# An antibody Fv against a pectinesterase inhibitor domain

The starting design is an antibody Fv set against a helical face of a pectinesterase inhibitor domain-containing protein from rosids.

Target: MATTVLKNATDNLNYIEGLIKQTPDPQQERALADCAELYIPVVKYVLPQAIEALSRGHYGFAKYNIADVGKQADNCEKGFSGSSAKSPLTDRNKLVRNLSDIVVAIINVLVKG

Starting design: VH: EVQLVESGGGLIQPGGSLRLSCVVSGFTSRLPWISWIRQAPGKGLEWVSVIYGPTTIYYADSVKGRFTISRDSSQNTLYLQMNSLRAEDTAVYYCAREGLKSTAWGQGTLVTVSS VL: DIQMTQSPSPLSASVGDRVTITCQASQDIGAPLNWYQQKPGKAPKLLIHDTDKLQAGVPSRFSGSGSGTDFTFTISSLQPEDIATYYCQQDYRPQWTFGGGTKVEIK

Structure prediction before any mutation:
């Protein structure tokens, strides 16, 4: 499940980079660029370290990092609230958030027994 | 093309303060992912601090409590506030922009802490 | 902290020699291990990211290999312009750590 979150975060980053090239509105381009900066550390550090931590039984560290992924998806979405156009990423951000919440819930069950 | 230019280095006495700047150009986002790295004369590279995302900040233990990294997105500028400077803080200070597959570095600014 | 132990340092070789530099991490870091070249008075230049992925414009005589804790950087045929100090750097965590460096010189 955590590897599924990483795949979706990576797909979102690639999608965002494609949209930046096509977006003429400077306000939309800036919001998209901010989203790229939020997803890059998620893909590069946060999710790989959480996956490694799960394989080693470090569930607290993994849970903290997976929860952070959901927060960054929300922060990406919030960056469009000042824009004249709706976010092009709403469904994609929601999917990453929902998958992250599922992984956190699974970890909580495993820890409690 | 992302380019980074450091400034604000100079000679300072122990216990003094300096603020370094890192001006980022060719970058659209308000949330540049920037690290500070230093190199003492004739020595190796030492990571100092990083800021990424809205609020994520880490410091090396050797500078924790003395150095503060911050961002002014309106000017595309990152700062490193250095307080309570010590002789061992003498180094060239670089800022670096982290990406997935690449890292861009500035040319560095020299800080000398000497009586 | 993840400690990076780099050897040899320094290293002397002749033009055309195969040069090998090793880097050991104090823990398993998987693949995110980078190699930098630094010439005097210049900022470090990233040559290789993620163990074995060459940056654009980097000559093919440079290569990297390894995984986990043991990593190797190779120059297949040393050229005069390759005189520099080389650093490994773990990129497993945002709190970067670097090897001590290997100064490569021509005999």
């Amino acid at each position: 499940m955590a590897t599924t979150v990483l795949k979706n975060a990576t797909d979102n980053l690639n999608y965002i980079e494609g949209l930046i090239k096509q977006t003429p509105d400077p306000q939309q381009e800036r919001a998209l660029a901010d989203c790229a900066e939020l997803y890059i550390p998620v893909v590069k550090y946060v999710l790989p370290q959480a996956i490694e931590a799960l394989s080693r039984g470090h569930y607290g560290f993994a849970k903290y990092n997976i929860a952070d992924v959901g927060k960054q998806a929300d922060n990406c979405e919030k960056g469009f609230s000042g824009s004249s156009a709706k976010s092009p990423l709403t469904d994609r951000n929601k999917l990453v958030r929902n998958l992250s919440d599922i992984v956190v819930a699974i970890i909580n069950v495993l820890v409690k027994g | 093309e992302v380019q980074l230019v450091e400034s604000g280095g100079g000679l300072i006495q122990p216990g003094g303060s300096l603020r370094l700047s890192c001006v980022v150009s060719g970058f659209t986002s308000r949330l540049p992912w920037i690290s500070w790295i230093r190199q003492a004369p004739g020595k190796g590279l030492e990571w100092v601090s990083v800021i990424y995302g809205p609020t994520t900040i880490y410091y090396a233990d050797s500078v924790k409590g003395r150095f503060t990294i911050s961002r002014d997105s309106s000017q595309n500028t990152l700062y490193l506030q250095m307080n309570s400077l010590r002789a061992e803080d003498t180094a060239v200070y670089y800022c670096a922009r982290e990406g997935l597959k690449s890292t861009a570095w500035g040319q560095g600014t020299l800080v000398t802490v000497s009586s | 902290d993840i400690q990076m132990t780099q050897s040899p340092s320094p290293l002397s070789a002749s033009v055309g020699d195969r040069v090998t530099i090793t880097c050991q991490a104090s823990q398993d870091i998987g693949a995110p291990l980078n190699w930098y070249q630094q010439k005097p008075g210049k900022a470090p230049k990233l040559l290789i990211h993620d163990t074995d992925k060459l940056q654009a414009g980097v000559p093919s005589r440079f290569s990297g290999s390894g995984s986990g804790t043991d990593f190797t950087f190779t120059i297949s045929s040393l050229q005069p312009e390759d005189i520099a100090t080389y650093y490994c750097q773990q990129d497993y965590r945002p709190q970067w750590t670097f090897g001590g460096g290997t100064k490569v010189e021509i005999k």

Binder residues are marked HC (heavy chain) or LC (light chain) and numbered sequentially along each chain; unmarked residues are the target's. All structures are predictions, and every change in binding is a model's estimate, not a measurement.

CDR-H1 lies over A33, D34 and L38, with HC W33 against I40, P41, K44 and Y45. HC R97 forms a salt bridge with E37, while HC E98 and LC D91 both pair with K44. CDR-L3 gathers around Y45 and Q49.

## The center of the site, around P41 and Y45

Variant 1 changes S to T at HC position 29, W to M at HC position 33 and P to I at LC position 94. The serine hydrogen-bonds to D34, the tryptophan covers the center, and the proline touches Y45. Computed binding goes up, and this becomes the working design. HC T29 reaches E37, HC M33 keeps P41 and Y45, and LC I94 adds a backbone hydrogen bond to Q49, plausibly through the amide hydrogen that proline lacks. The credit cannot be divided.

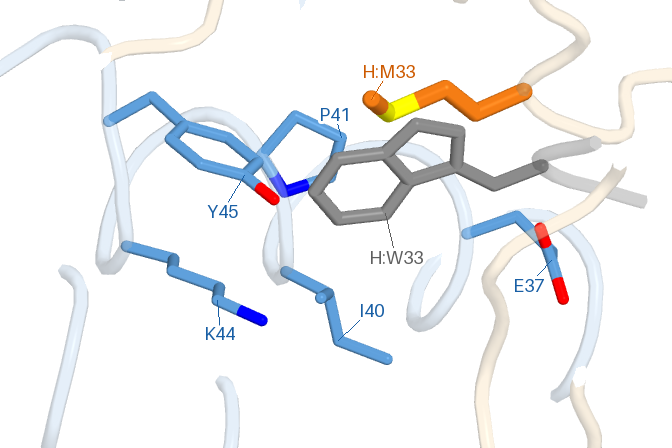
W to M at HC position 33, with the old side chain gray, the new one orange, and target E37, I40, P41, K44 and Y45 blue. Dashes in these pictures mark polar contacts in a single prediction; the description keeps to bonds found in a majority of the models.

Variant 2 changes Y to H at HC position 52, D to T at LC position 91 and R to K at LC position 93. The tyrosine hydrogen-bonds to D68, the aspartate pairs with K44, and the arginine pairs with E52. The set is predicted to be strongly deleterious. Histidine keeps the D68 bond, but both salt bridges disappear, the likelier cost.

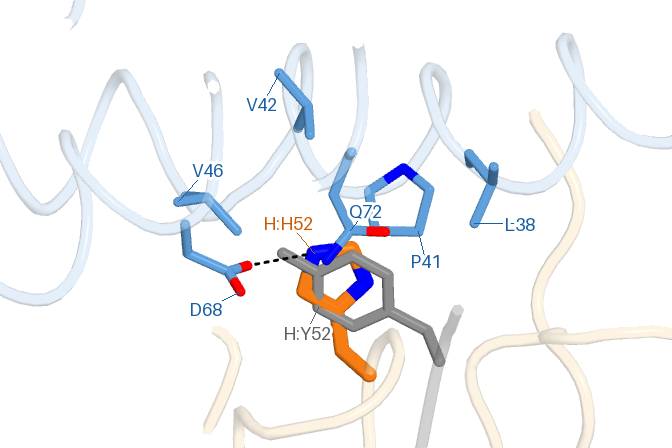
Y to H at HC position 52, beside P41, V46, D68 and Q72.

Variant 3 carries T to D at HC position 28, E to W at HC position 98 and I to V at LC position 94. The threonine grazes target R30, the glutamate pairs with K44, and the isoleucine meets Y45 and Q49. Computed binding falls steeply. Tryptophan rests against I40, K44 and Y45 but cannot balance the lysine's charge, which may matter more than packing. The backbone bond to Q49 also goes.

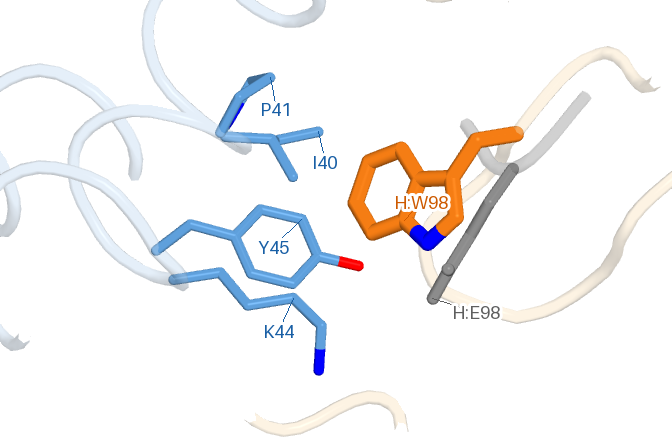
E to W at HC position 98, near I40, K44 and Y45.

## CDR-H1, CDR-H2 and the surface around L38

Variant 4 has one mutation, L to Y at HC position 31, where leucine leans on L38. It outperforms the working design in silico and replaces it. Tyrosine has the same partner, so its own contacts do not explain the gain. A loop adjustment might, since HC T29 now hydrogen-bonds to E37.

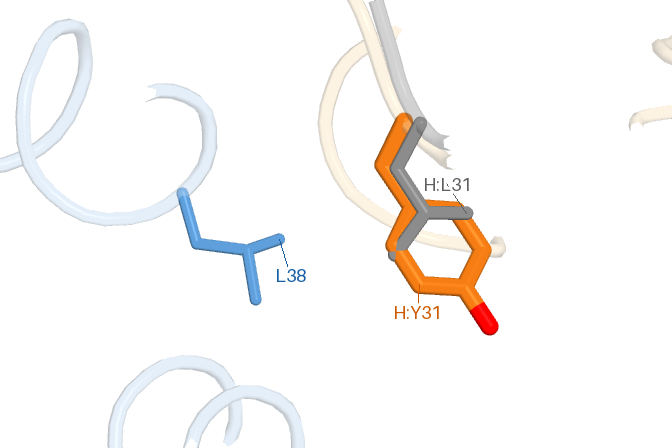
L to Y at HC position 31, next to L38.

Variant 5 combines Y to K at HC position 52, G to Q at HC position 53 and Q to L at LC position 27. The tyrosine contacts P41, V46, D68 and Q72, the glycine skims L38 and Q72, and the glutamine hydrogen-bonds to E52. Together the mutations are expected to hurt. Lysine forms a salt bridge with D68, but HC T56 loses its bond there and leucine releases E52, perhaps outweighing the new pair.

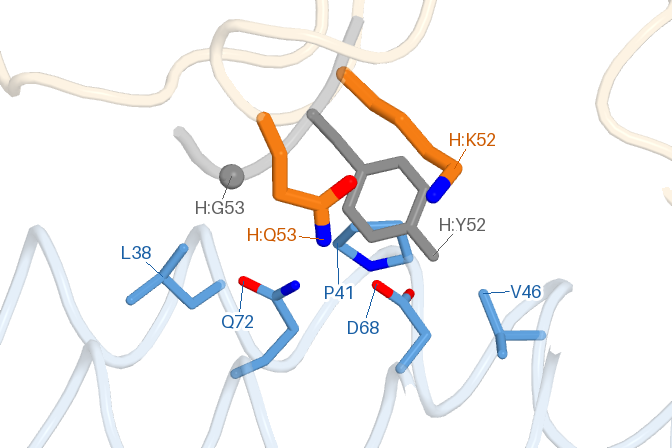
Y to K at HC position 52 and G to Q at 53, with L38, P41, D68 and Q72.

Variant 6 changes F to T at HC position 27, G to I at HC position 53 and D to I at LC position 91. The phenylalanine brushes A33 and E37, the glycine skims L38 and Q72, and the aspartate bonds to K44 and Y45. Computed binding goes down sharply. HC I53 reaches P41 and Q72 while HC Y52 loses D68 and Q72, suggesting crowding. The nonpolar LC I91 can replace neither of the aspartate's bonds.

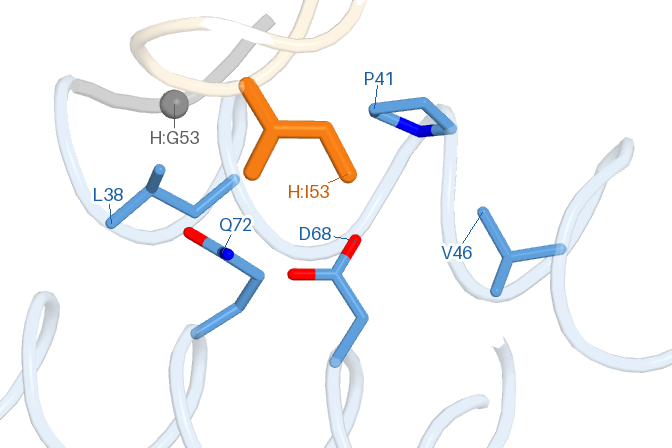
G to I at HC position 53, among L38, P41, D68 and Q72.

Variant 7 is T to H at HC position 29, where threonine touches A33 and hydrogen-bonds to E37. The mutation is predicted to be deleterious. Histidine still meets both residues but makes no such bond, so the short hydroxyl side chain probably suits this carboxylate better.

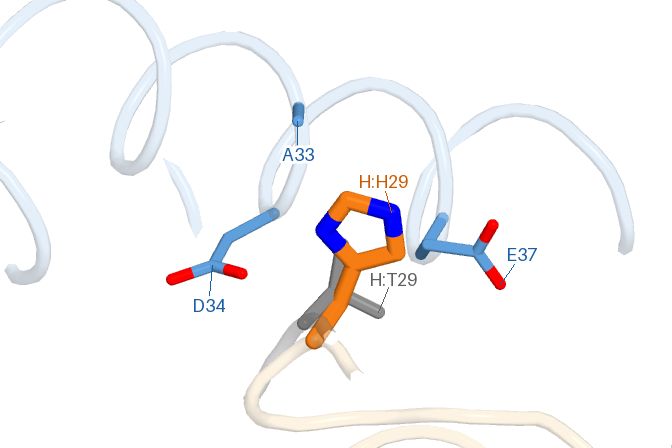
T to H at HC position 29, beside A33, D34 and E37.

## The flanks at D68 and E52

Variant 8 brings Y to G at HC position 52, Q to E at LC position 55 and Y to R at LC position 92. The HC tyrosine spans P41, V46, D68 and Q72, the glutamine has no stable partner, and the LC tyrosine hydrogen-bonds to E52. The combination is predicted to be beneficial, and all three enter the working design. Of the new residues, only LC R92 even grazes the target. However, HC T55 now bonds to D68 and Q72 and touches K71. Removing the HC ring may let CDR-H2 settle differently, though no mutation is tested alone.

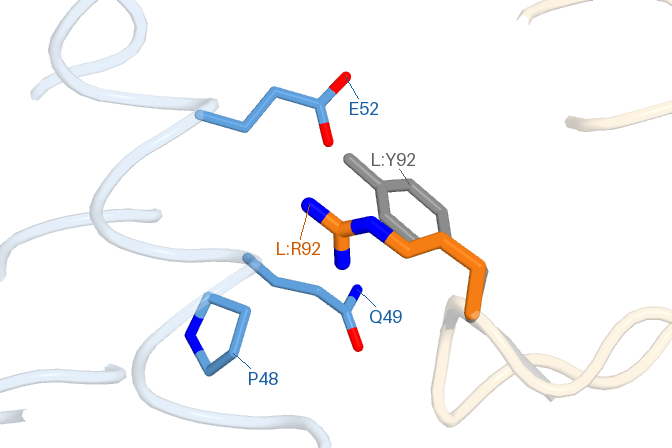
Y to R at LC position 92, near P48, Q49 and E52.

Variant 9 changes R to K at HC position 30, G to S at HC position 53 and R to T at LC position 93. The HC arginine contacts D34, the glycine lies by L38 and Q72, and the LC arginine touches Q49 and pairs with E52. It underperforms badly in silico. Lysine keeps a backbone bond to D34 and serine adds little, while threonine gives up Q49 and E52. That lost salt bridge is a likely contributor.

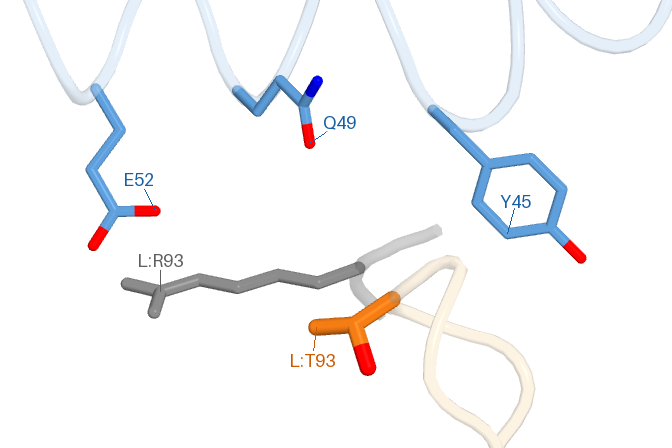
R to T at LC position 93, with Y45, Q49 and E52.

Variant 10 joins T to I at HC position 56 and Y to S at HC position 58 with R to T at LC position 93. The threonine bonds to D68, the tyrosine rests on F61 and bonds to N65, and the arginine pairs with E52. Computed binding drops far. All those interactions vanish, and the isoleucine's new contact with P41 seems poor compensation.

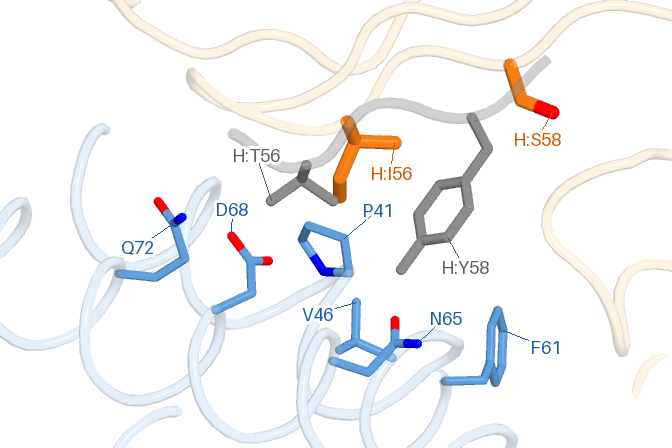
T to I at HC position 56 and Y to S at 58, near P41, F61, N65 and D68.

## Along the surface from A33 to Q49

Variant 11 is L to Y at HC position 100, where leucine nestles against A33, A36, E37 and I40. The mutation is predicted to be neutral and is not kept. Tyrosine only brushes E17, and the contacts do not explain why losing so much packing is tolerated.

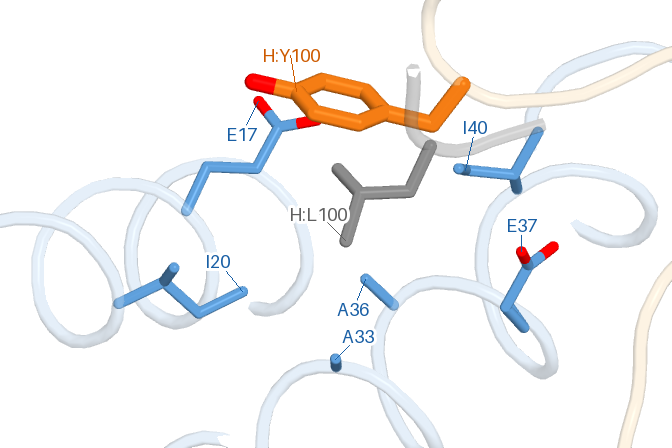
L to Y at HC position 100, with E17, A33, A36, E37 and I40.

Variant 12 carries Y to L at HC position 31, R to F at LC position 92 and I to P at LC position 94. The tyrosine touches L38, the arginine sits loosely near P48 and E52, and the isoleucine holds Y45 and Q49. These mutations are expected to hurt severely. The model cannot place this Fv reliably, so contacts offer no explanation, although two mutations undo parts of earlier accepted variants.

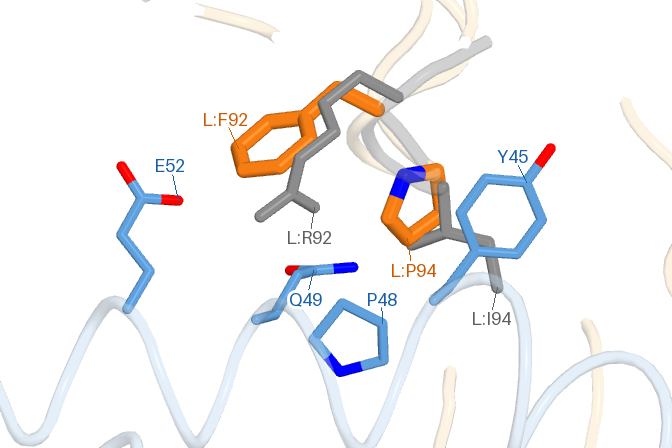
R to F at LC position 92 and I to P at 94, with Y45, P48, Q49 and E52.

Variant 13 changes T to F at HC position 29, replacing the threonine bonded to E37. Computed binding goes down by a wide margin. The ring lies against A33 and E37 without a hydrogen bond, and across the site HC T56 loses its bond to D68. As with histidine, bulk appears to be no substitute for the hydroxyl.

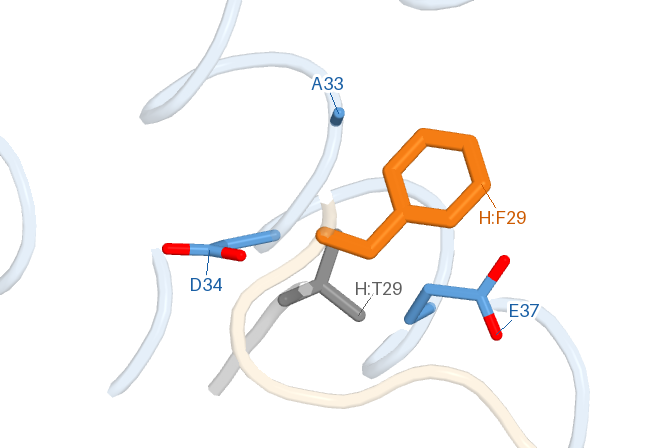
T to F at HC position 29, beside A33, D34 and E37.

Variant 14 has three HC mutations: T to P at position 29, R to N at position 30 and Y to S at position 58. The threonine bonds to E37, the arginine contacts D34, and the tyrosine meets F61 and N65. It greatly underperforms in silico. Asparagine hydrogen-bonds to target R30 and D34, but proline drops the E37 bond and serine loses both partners, which probably costs more.

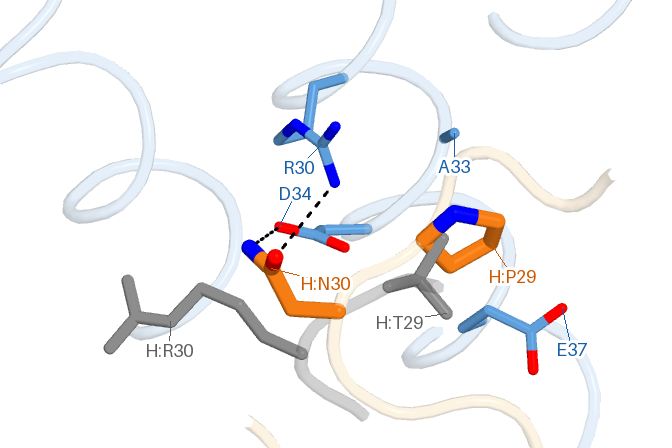
T to P at HC position 29 and R to N at 30, with target R30, A33, D34 and E37.

## The CDR-H2 tip and the helix bearing D68

Variant 15 changes T to Y at HC position 55, R to N at LC position 93 and I to D at LC position 94. The threonine bonds to D68 and Q72, while the LC pair engages Y45, Q49 and E52. A large fall in computed binding follows. The Fv adopts another pose, with HC Y55 on N75, LC N93 on V111 and LC D94 paired with K63. Disturbing both flanks may undermine the original placement.

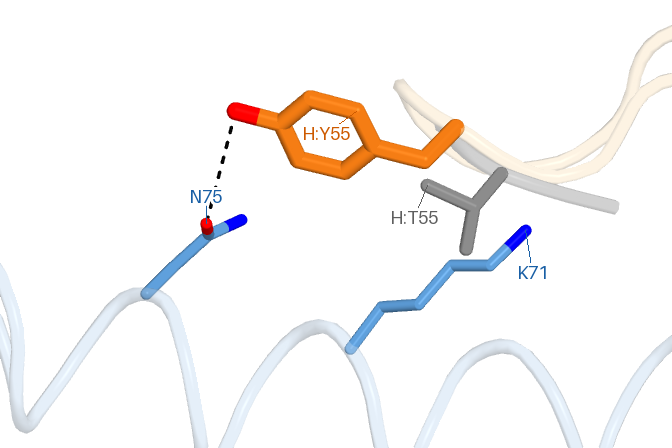
T to Y at HC position 55, near K71 and N75, with the old binder overlaid on the new pose.

Variant 16 is T to N at HC position 56, whose threonine hydrogen-bonds to D68. It is predicted to be highly deleterious. Asparagine only grazes P41, V46 and D68, and LC bonds to Q49 also disappear. Polarity alone seems insufficient without threonine's geometry.

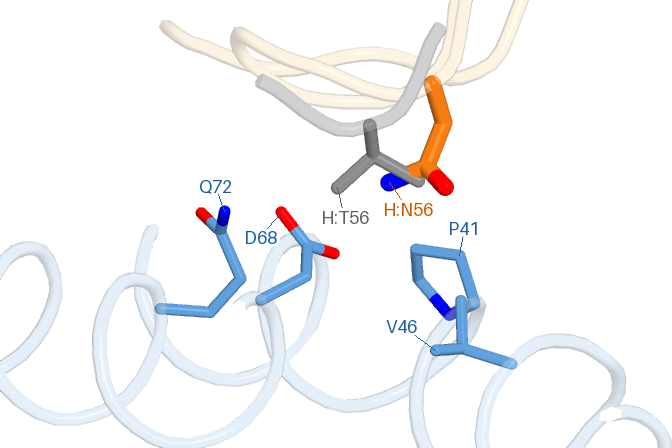
T to N at HC position 56, among P41, V46, D68 and Q72.

Variant 17 isolates T to Y at HC position 55, where threonine bonds to D68 and Q72 and touches K71. Computed binding plunges. Tyrosine makes only glancing contact with Y64 and K71, and HC T56 loses its D68 bond too. The ring probably holds its hydroxyl too far out for this compact network.

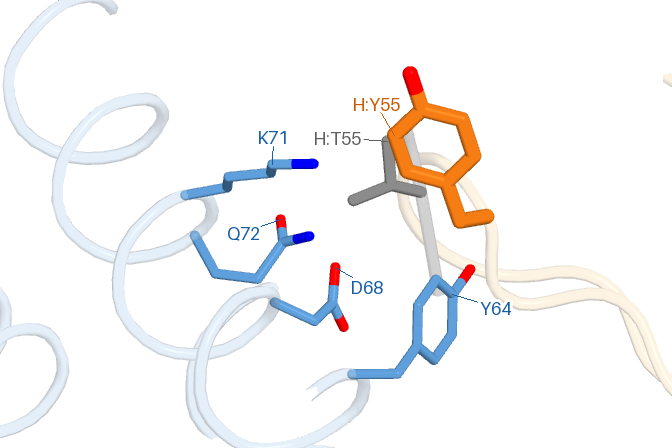
T to Y at HC position 55, with Y64, D68, K71 and Q72.

Variant 18 replaces three HC threonines: T to S at position 29, T to D at position 55 and T to K at position 56. The first bonds to E37 and the other two to D68. The set is expected to hurt greatly. Serine bonds to D34 instead, aspartate pairs with K71, and lysine pairs with D68. The new salt bridges may be outweighed because HC D55 sits near the like charge of D68 and HC Y58 loses F61 and N65.

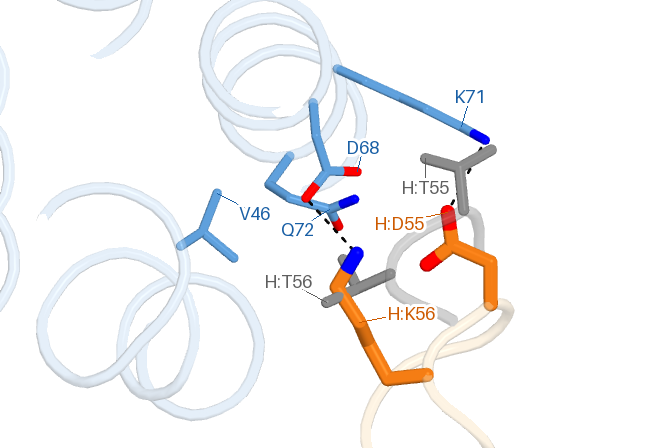
T to D at HC position 55 and T to K at 56, near D68, K71 and Q72.

## The whole interface

The best design is variant 8, which includes the mutations of variants 1 and 4. Its computed binding is far above that of the starting design, and its interface is predicted with confidence.

Final design: VH: EVQLVESGGGLIQPGGSLRLSCVVSGFTTRYPMISWIRQAPGKGLEWVSVIGGPTTIYYADSVKGRFTISRDSSQNTLYLQMNSLRAEDTAVYYCAREGLKSTAWGQGTLVTVSS VL: DIQMTQSPSPLSASVGDRVTITCQASQDIGAPLNWYQQKPGKAPKLLIHDTDKLEAGVPSRFSGSGSGTDFTFTISSLQPEDIATYYCQQDRRIQWTFGGGTKVEIK

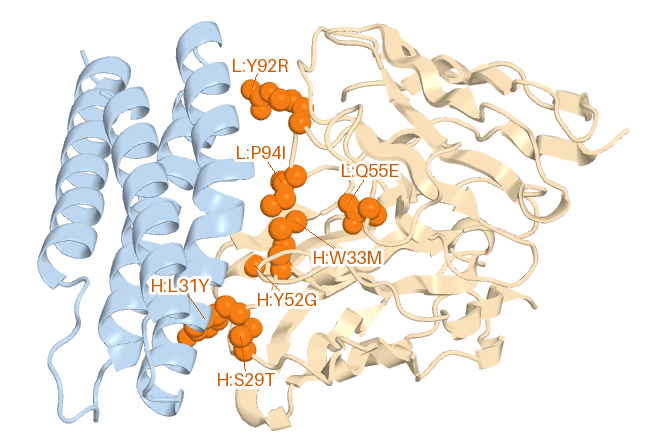
The final complex, with the target pale blue, the binder pale orange, and side chains that differ from the start as orange spheres.

The predictions favor matched charges through the center: acidic HC E98 and LC D91 at K44, and arginine at LC position 93 for E52. Every variant replacing one of these fares much worse, though always alongside other mutations. HC R97 pairs with E37 but is never varied. Around them, the favored design sets HC Y31 against L38, and the hydrophobic HC M33 and LC I94 against Y45.

The clearest single-mutation evidence favors threonine's small, hydrogen-bonding side chain at HC position 29 for E37, at HC position 55 for D68 and Q72, and at HC position 56 for D68. Glycines at HC positions 52 and 53, and HC Y58 against F61 and N65, have support only from combined mutations. The predictions argue against rings at HC positions 29 and 55, proline at LC position 94 (again only in combination), and trading established polar bonds for extra packing.